Engineer: Let's start with the surface the binder covers. The target is a glyoxalase/bleomycin resistance protein/dioxygenase family protein from the Terrabacteria group, possibly one domain of a longer chain. The binder is a nanobody, a single antibody domain of 118 residues, numbered straight along the chain.
Target sequence: MTDSPAPGLHLQPMVHVQQMEPAVAFYEALGATVLHGSRDGDFVMLRIGDSQLGLLAHPPNPEQNEGTVELNFDTADDLAAVQTRLAAAGVTIVAPANDTGFGQQLQVATPDGLLVKINRLEPDRYR
Starting nanobody: QVKLEESGGGLVQAGGSLRLSCAASGRTSSLNRMGWFRQTPGKERELVAAINLGTDSTHYADSVKGRFTISRDNAKSTVYLQMNSLKPEDTAVYYCAARTSPYSRPYWGPGTQVTVSS

Modelled complex:
Amino acid sequence: MTDSPAPGLHLQPMVHVQQMEPAVAFYEALGATVLHGSRDGDFVMLRIGDSQLGLLAHPPNPEQNEGTVELNFDTADDLAAVQTRLAAAGVTIVAPANDTGFGQQLQVATPDGLLVKINRLEPDRYR
Amino acid sequence: QVKLEESGGGLVQAGGSLRLSCAASGRTSSLNRMGWFRQTPGKERELVAAINLGTDSTHYADSVKGRFTISRDNAKSTVYLQMNSLKPEDTAVYYCAARTSPYSRPYWGPGTQVTVSS
């Protein structure tokens, strides 16, 4: 049981694409709408139904074990606190939380070695 | 697709001032945030200042608040770091960074040396 009034992590998959415009058009044909980001930029967040899907117009980095589809979570929670809780639960920490004003991400791994990223919500992402 | 180039570094006496510039070129229209980091040998790169390009909100490390000011040129994707009241502990390589979202990999410049003599 947490002391926080809000739920912790919200699933937000990211997909690496070669070209943003054709990728956005594909997901729009599936019924997605653009929440924010630019069709000629490196990032777009889409909504499909009640879910979000992010697009990243750069290749995955294999040196960091990034796949083409990456499981990400958003949270408003303090990432250092999330890291402490997950480590106590036996979760493998791949990269510790960096909770500055520029880079706010915690990386963990599943028991099968799949990389999972947990991102601190940016205040302006919902505008 | 974005290239960053810093300028303005150099040698300065303690108590002096320098102004760093970072020009972004390429596909800059979607940039969300730019900022400055610094690194001394053997230490991790640390954030110095950042600016949100949509809102102009700024963020500063505690060690530089009141002395450094980040700003931007509204007509160009150029950010500046005005560094006043410089101290020897400000000596570092200063890197410009930019990103299109909190989820994307940042773009980094090659860095510019700032050396503050006592």
What does that surface look like?

Analyst: It is a mixed patch. Strands supply greasy side chains (Met14, Phe43, Met45, Leu56) beside polar ones (Gln12, Asn72, Asp74, Gln105, Asn119). Around them lie two loops, Gly37 to Asp42 and Thr100 to Gly103, and the chain's tail from Pro123 to Arg127. Acids such as Glu21, Asp42 and Asp74 sit close to aromatics such as Phe43, Phe102 and Tyr126. Every structure and every verdict we discuss is computed from models, not measured, so whether any of these designs binds is unknown.

Engineer: The first template is the starting nanobody. Round one is M34V, at the end of CDR1, the first binding loop. It swaps one greasy side chain for a shorter, branched one. What happens?

Analyst: Predicted binding is essentially unchanged, and the template stays. Neither Met34 nor Val34 comes with a placement on the target that can be trusted, so there are no contacts to reason from. The swap does keep the side chain hydrophobic.

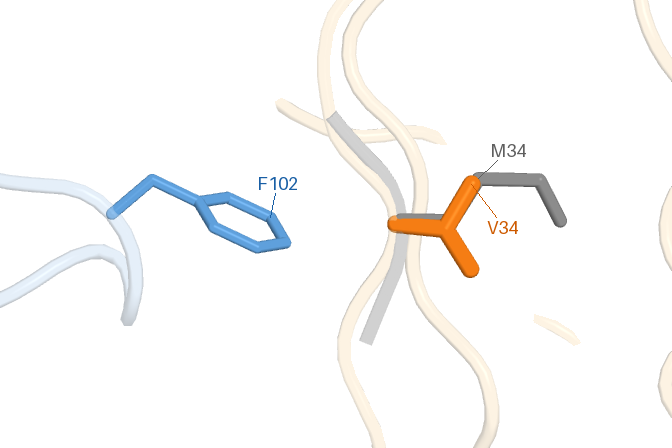
M34V in close-up, with the old side chain gray, the new one orange and the target's Phe102 blue, the old binder being laid onto the new pose. Only one of the repeated predictions is pictured each time, with dashes for its possible hydrogen bonds; a bond that most other predictions lack is treated as absent in the text.

Engineer: Next, on the same template, S101K+Y107F. Both sit in CDR3, the long third loop. One change adds a positive charge, and the other strips the hydroxyl from a tyrosine.

Analyst: This pair comes out behind in the prediction, so neither change is kept. Again the models give no dependable placement before or after. The contacts can't explain the drop, and the pair can't be split into its parts.

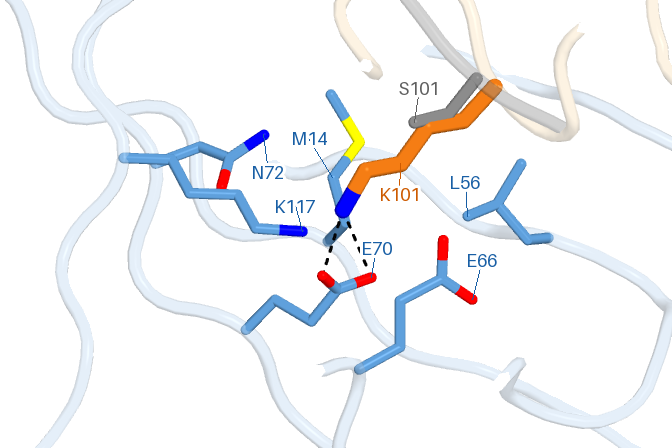
S101K in close-up, the old binder laid onto the new pose, with the target's Met14, Leu56, Glu66, Glu70, Asn72 and Lys117.

Engineer: Then a triple change in CDR3, A98E+P102D+S104M: two new acids and one long greasy side chain.

Analyst: Weaker predicted binding, and the template holds. With no trustworthy pose on either side, the cause stays open. The target does carry several acids of its own, so two more negative charges may be unwelcome, but nothing here isolates them from the methionine.

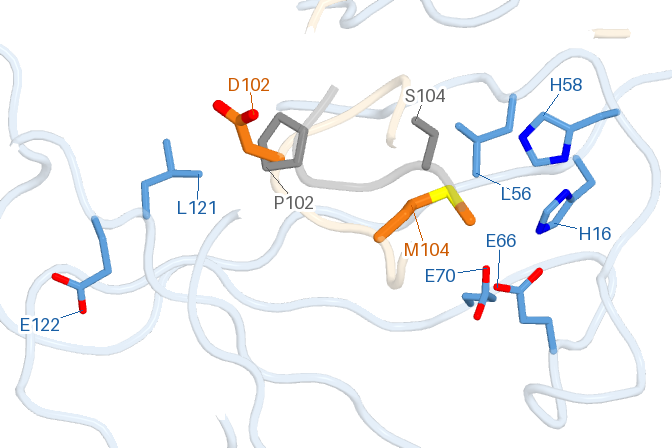
S104M and P102D in close-up, with the target's His16, Leu56, His58, Glu66, Glu70, Leu121 and Glu122.

Engineer: What about A98P alone? Proline stiffens the backbone near the start of CDR3.

Analyst: No real difference in the prediction, so alanine stays at 98. The models don't place this residue reliably with either side chain, and they offer no reason for the tie.

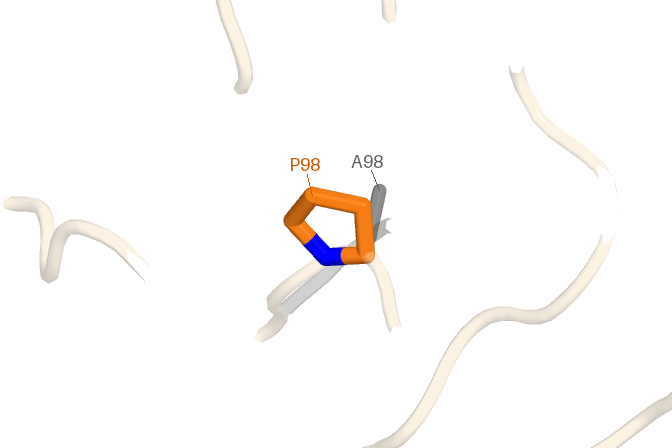
A98P in close-up, the old binder laid onto the new pose, with no target residue close enough to be drawn.

Engineer: Now H59T, at the far end of CDR2, the second loop. A ring gives way to a small polar side chain.

Analyst: Predicted binding is level with the template, which remains the starting nanobody. Here too there is no settled placement to read, so all we learn is that the swap makes little predicted difference in this background.

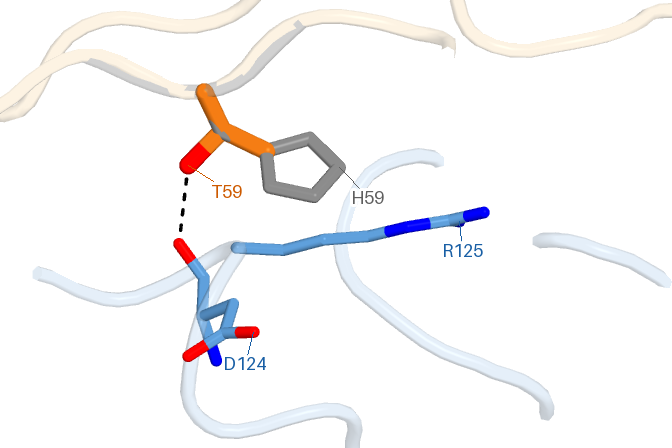
H59T in close-up, the old binder laid onto the new pose, with the target's Asp124 and Arg125.

Engineer: P106I is next, late in CDR3. It removes a rigid ring and puts in a branched, greasy side chain.

Analyst: This one comes out ahead in the prediction, and Ile106 joins the template. Yet Ile106 shows no lasting contact with the target in its own model, so direct contact doesn't account for the gain. Freeing the loop from proline's stiffness may help, though that is only an inference.

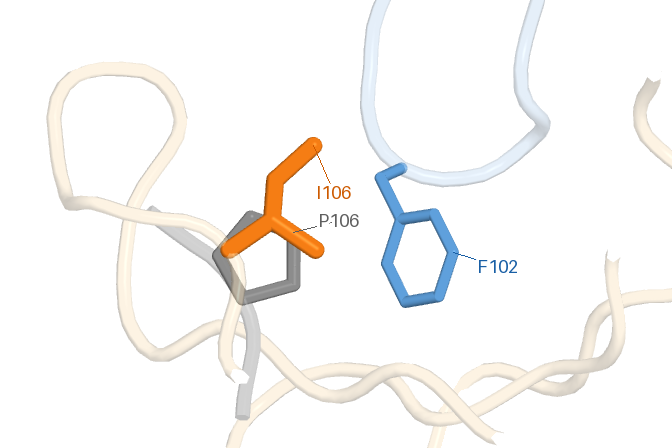
P106I in close-up, with the target's Phe102.

Engineer: With Ile106 in place, the next round makes three changes: N32L+R33S in CDR1 and G54R in CDR2. Position 32 turns greasy, 33 loses a charge, and 54 gains one.

Analyst: Predicted binding is stronger, and all three are carried forward. Asn32 only grazed the target's Arg125 and Arg127, whereas Leu32 rests against Tyr126. Arg33 had hydrogen-bonded to the backbone of Gly101, and Ser33 gives that up, keeping only its contact with Phe102. Gly54 touched nothing steadily, while the side chain of Arg54 hydrogen-bonds to the backbone of Arg127. The pose also shifts, and the binder's Asn52 picks up a hydrogen bond to the backbone of Asp124. The new contacts at 32 and 54 may outweigh the loss at 33, but the three arrived together and can't be credited singly.

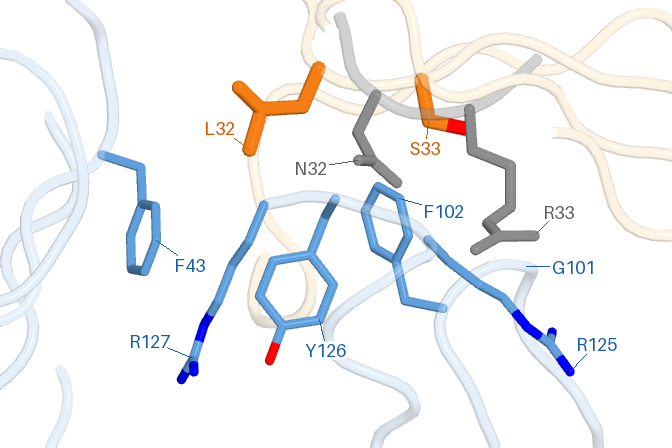
R33S and N32L in close-up, with the target's Phe43, Gly101, Phe102, Arg125, Tyr126 and Arg127.

Engineer: On that template, P102L+R105D. Both are in CDR3: a more flexible greasy side chain at 102, and a charge reversal at 105.

Analyst: The pair falls behind in the prediction and is dropped. Pro102 touched Phe43, Phe102, Leu121 and Tyr126, and Leu102 keeps all but Phe43. Arg105 had only a faint contact with Asn61. Asp105 hydrogen-bonds to Asn61 but sits near Glu66, where two negative charges would tend to repel. Asn52 also loses its hydrogen bonds to the backbones of Asp124 and Arg127. Which change costs more isn't clear from this round.

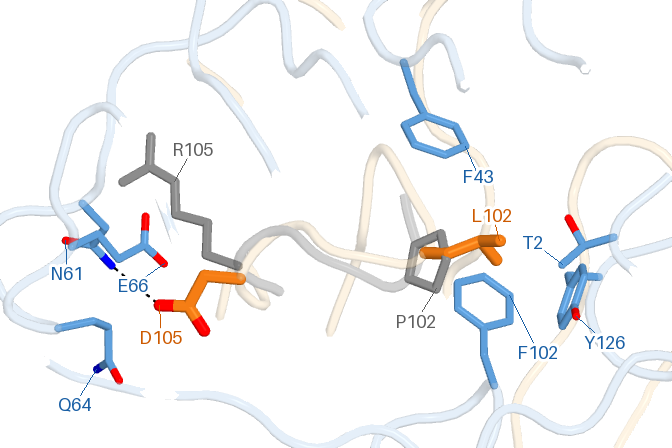
P102L and R105D in close-up, with the target's Thr2, Phe43, Asn61, Gln64, Glu66, Phe102 and Tyr126.

Engineer: So take P102L by itself, with Arg105 left alone.

Analyst: Still weaker in the prediction, so Pro102 stays. Leucine alone is enough to set the design back, though the share of R105D remains unknown. This time Leu102 meets only Asn119 and Tyr126. In both versions it misses Phe43, which suggests that the compact proline fits this spot better. Arg27 of the binder also trades its salt bridge with Asp42 for contact with Asp40.

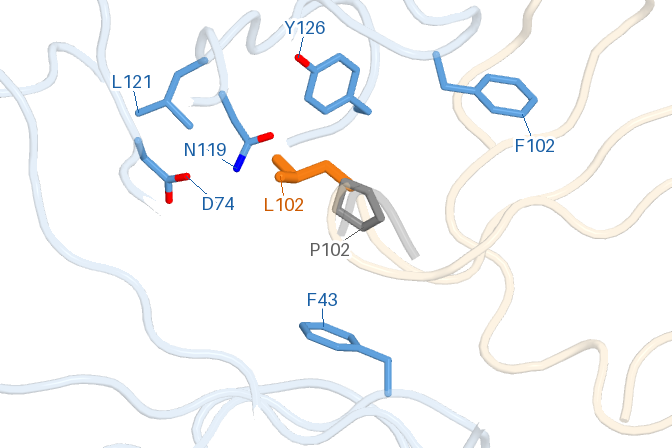
P102L in close-up, with the target's Phe43, Asp74, Phe102, Asn119, Leu121 and Tyr126.

Engineer: S57F now, in CDR2: a small polar side chain becomes a large aromatic one.

Analyst: Phe57 puts the design ahead in the prediction and enters the template. Ser57 made only slight contact with Asp124, while Phe57 lies against both Asp124 and Arg125. The likely reason is size, since the ring covers more of the target's tail. Elsewhere, Tyr103 of the binder swaps a hydrogen bond with Gln12 for one with Asp74.

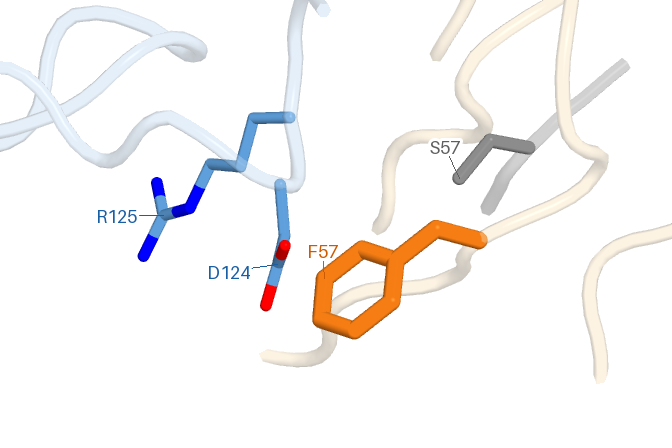
S57F in close-up, with the target's Asp124 and Arg125.

Engineer: S101L comes next, in the middle of CDR3. It trades a small polar side chain for a bulkier greasy one.

Analyst: Predicted binding is far weaker, and Ser101 is retained. The serine sat against Phe43. With leucine, the models no longer settle on a dependable placement at all. Leucine's extra bulk may not fit there, but without a pose that stays a guess.

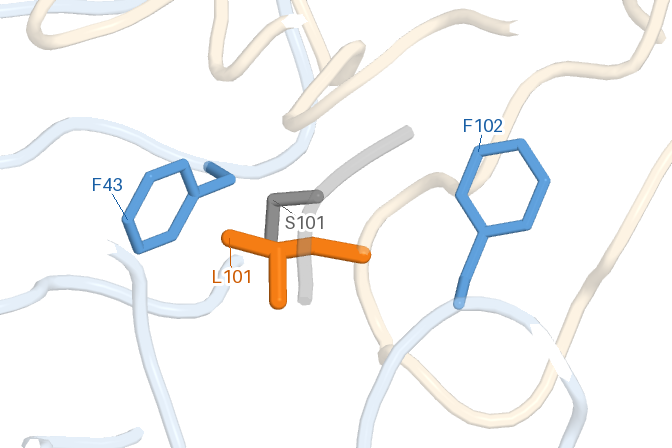
S101L in close-up, with the target's Phe43 and Phe102.

Engineer: Then S33R+T100S. Position 33 returns to the arginine of the starting nanobody, and 100, in CDR3, loses a methyl group but keeps its hydroxyl.

Analyst: The pair comes out ahead, with stronger predicted binding, and both changes go into the template. Ser33 touched only Phe102. Arg33 hydrogen-bonds to the backbone of Gly101 and reaches Phe102, Arg125 and Tyr126, despite the like charge of Arg125 nearby. Thr100 brushed Asp42 and Phe43, whereas Ser100 hydrogen-bonds to Asp42 and sits firmly against Phe43. The pose shifts as well, and Arg27 forms a salt bridge with Glu21. More polar contact is a plausible reason, but the credit is shared.

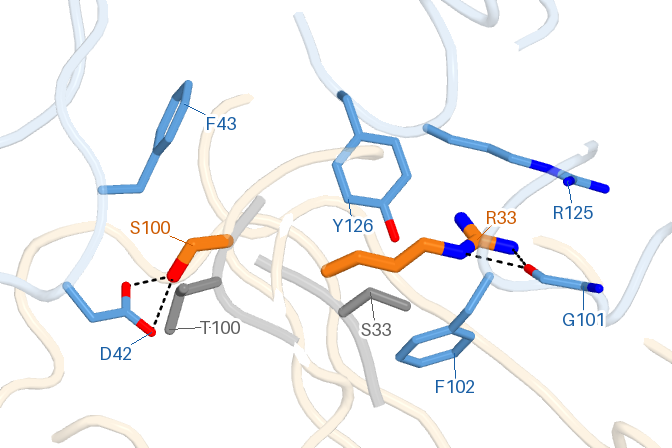
S33R and T100S in close-up, with the target's Asp42, Phe43, Gly101, Phe102, Arg125 and Tyr126.

Engineer: S100K+Y107K puts two lysines into CDR3, within reach of an acidic stretch of the target.

Analyst: It lands far behind in the prediction, so Ser100 and Tyr107 stay. Both had hydrogen-bonded to Asp42, with Ser100 also against Phe43. The lysine version has no reliable placement. Charge alone would have favored lysine beside an aspartate, so the contacts don't explain the fall, nor do they show which lysine matters more.

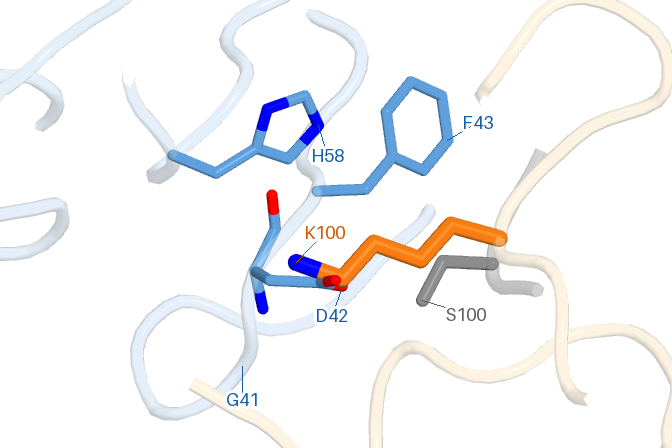
S100K in close-up, the variant laid onto the earlier design's pose, with the target's Gly41, Asp42, Phe43 and His58.

Engineer: And R105Y, which replaces a long charged side chain in CDR3 with an aromatic one?

Analyst: Much weaker predicted binding, so Arg105 remains. In this template, its backbone hydrogen-bonds to His58 and its side chain to the backbone of Pro59. Tyr105 keeps the His58 bond and touches Asn61, but loses the one to Pro59. The pose moves too, and Arg27 gives up its salt bridge with Glu21. Losing arginine's polar reach is a likely part of the cost.

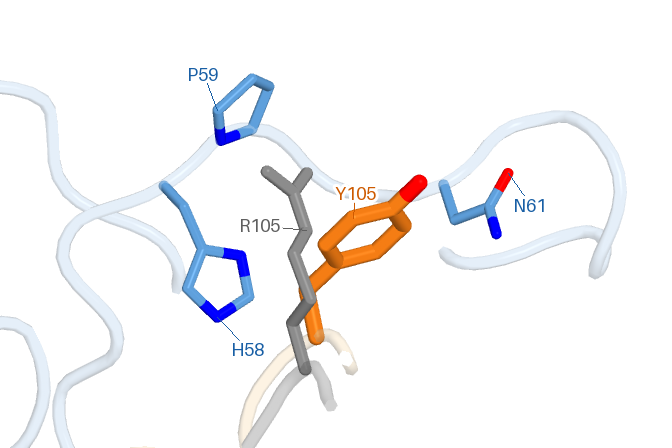
R105Y in close-up, with the target's His58, Pro59 and Asn61.

Engineer: Y103I, also in CDR3, replaces an aromatic ring and its hydroxyl with a smaller greasy side chain.

Analyst: Far behind the template in the prediction, so Tyr103 stays. It touches Gln12, Met14, Phe43, Met45, Asn72, Asp74 and Asn119, and hydrogen-bonds to Asp74. Ile103 keeps only Met14, Phe43 and Asn119. Isoleucine is smaller and has no hydroxyl, which fits the loss. New hydrogen bonds from the binder's Ser29 to the loop at Asp40 and Gly41 don't make up for it.

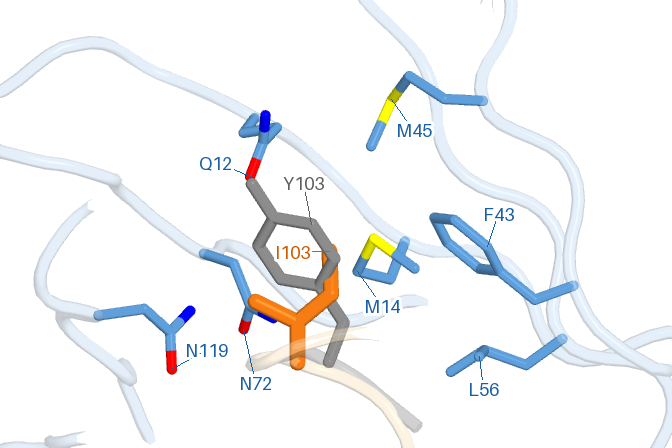
Y103I in close-up, with the target's Gln12, Met14, Phe43, Met45, Leu56, Asn72 and Asn119.

Engineer: Where does that leave the best design?

Analyst: It is the template from the S33R+T100S round, far ahead of the starting nanobody in the prediction and with a confidently modelled interface. It differs from the start by N32L, G54R, S57F, T100S and P106I, with Arg33 restored.
Best design: QVKLEESGGGLVQAGGSLRLSCAASGRTSSLLRMGWFRQTPGKERELVAAINLRTDFTHYADSVKGRFTISRDNAKSTVYLQMNSLKPEDTAVYYCAARSSPYSRIYWGPGTQVTVSS

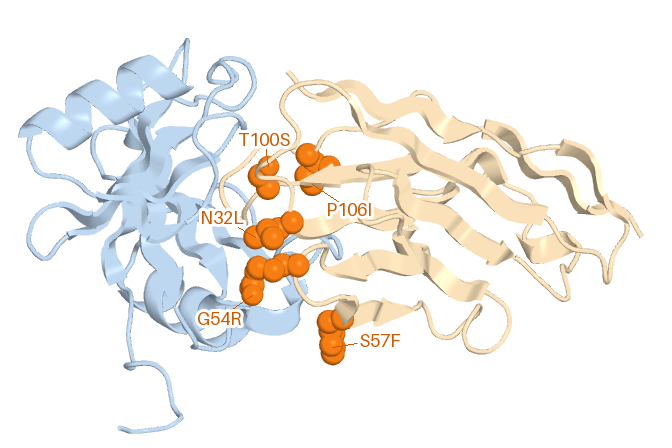
The whole final complex, target pale blue and binder pale orange, with the side chains that differ from the start as orange spheres.

Engineer: So what does this target want from a binder?

Analyst: The predictions favor a CDR3 that anchors the center. Position 103 wants tyrosine, whose ring spans the strands while its hydroxyl suits Asp74; isoleucine is too little. Position 102 favors compact proline over leucine, and 101 a small serine, with leucine strongly disfavored. At 105, arginine reaches the backbone of Pro59, and tyrosine is a poor substitute. Serine at 100 and tyrosine at 107 both suit Asp42, though those positions were changed only alongside others. Isoleucine is favored over proline at 106, for reasons the contacts leave unclear.

Around that center, the target's tail favors a large aromatic at 57. Leucine at 32, against Tyr126, and arginine at 54, bonding to the backbone of Arg127, look helpful but arrived together. Position 33 is less settled: serine and arginine each came in with a favored set, and the best design carries arginine. The changes tried singly at 34, 59 and 98 made little predicted difference, but only in the starting nanobody, where no pose was reliable.

What to avoid, then, is bulk at 101, leucine at 102, and any swap at 103 or 105 that gives up polar reach. Treat paired lysines at 100 and 107 with the same caution, even beside an acid.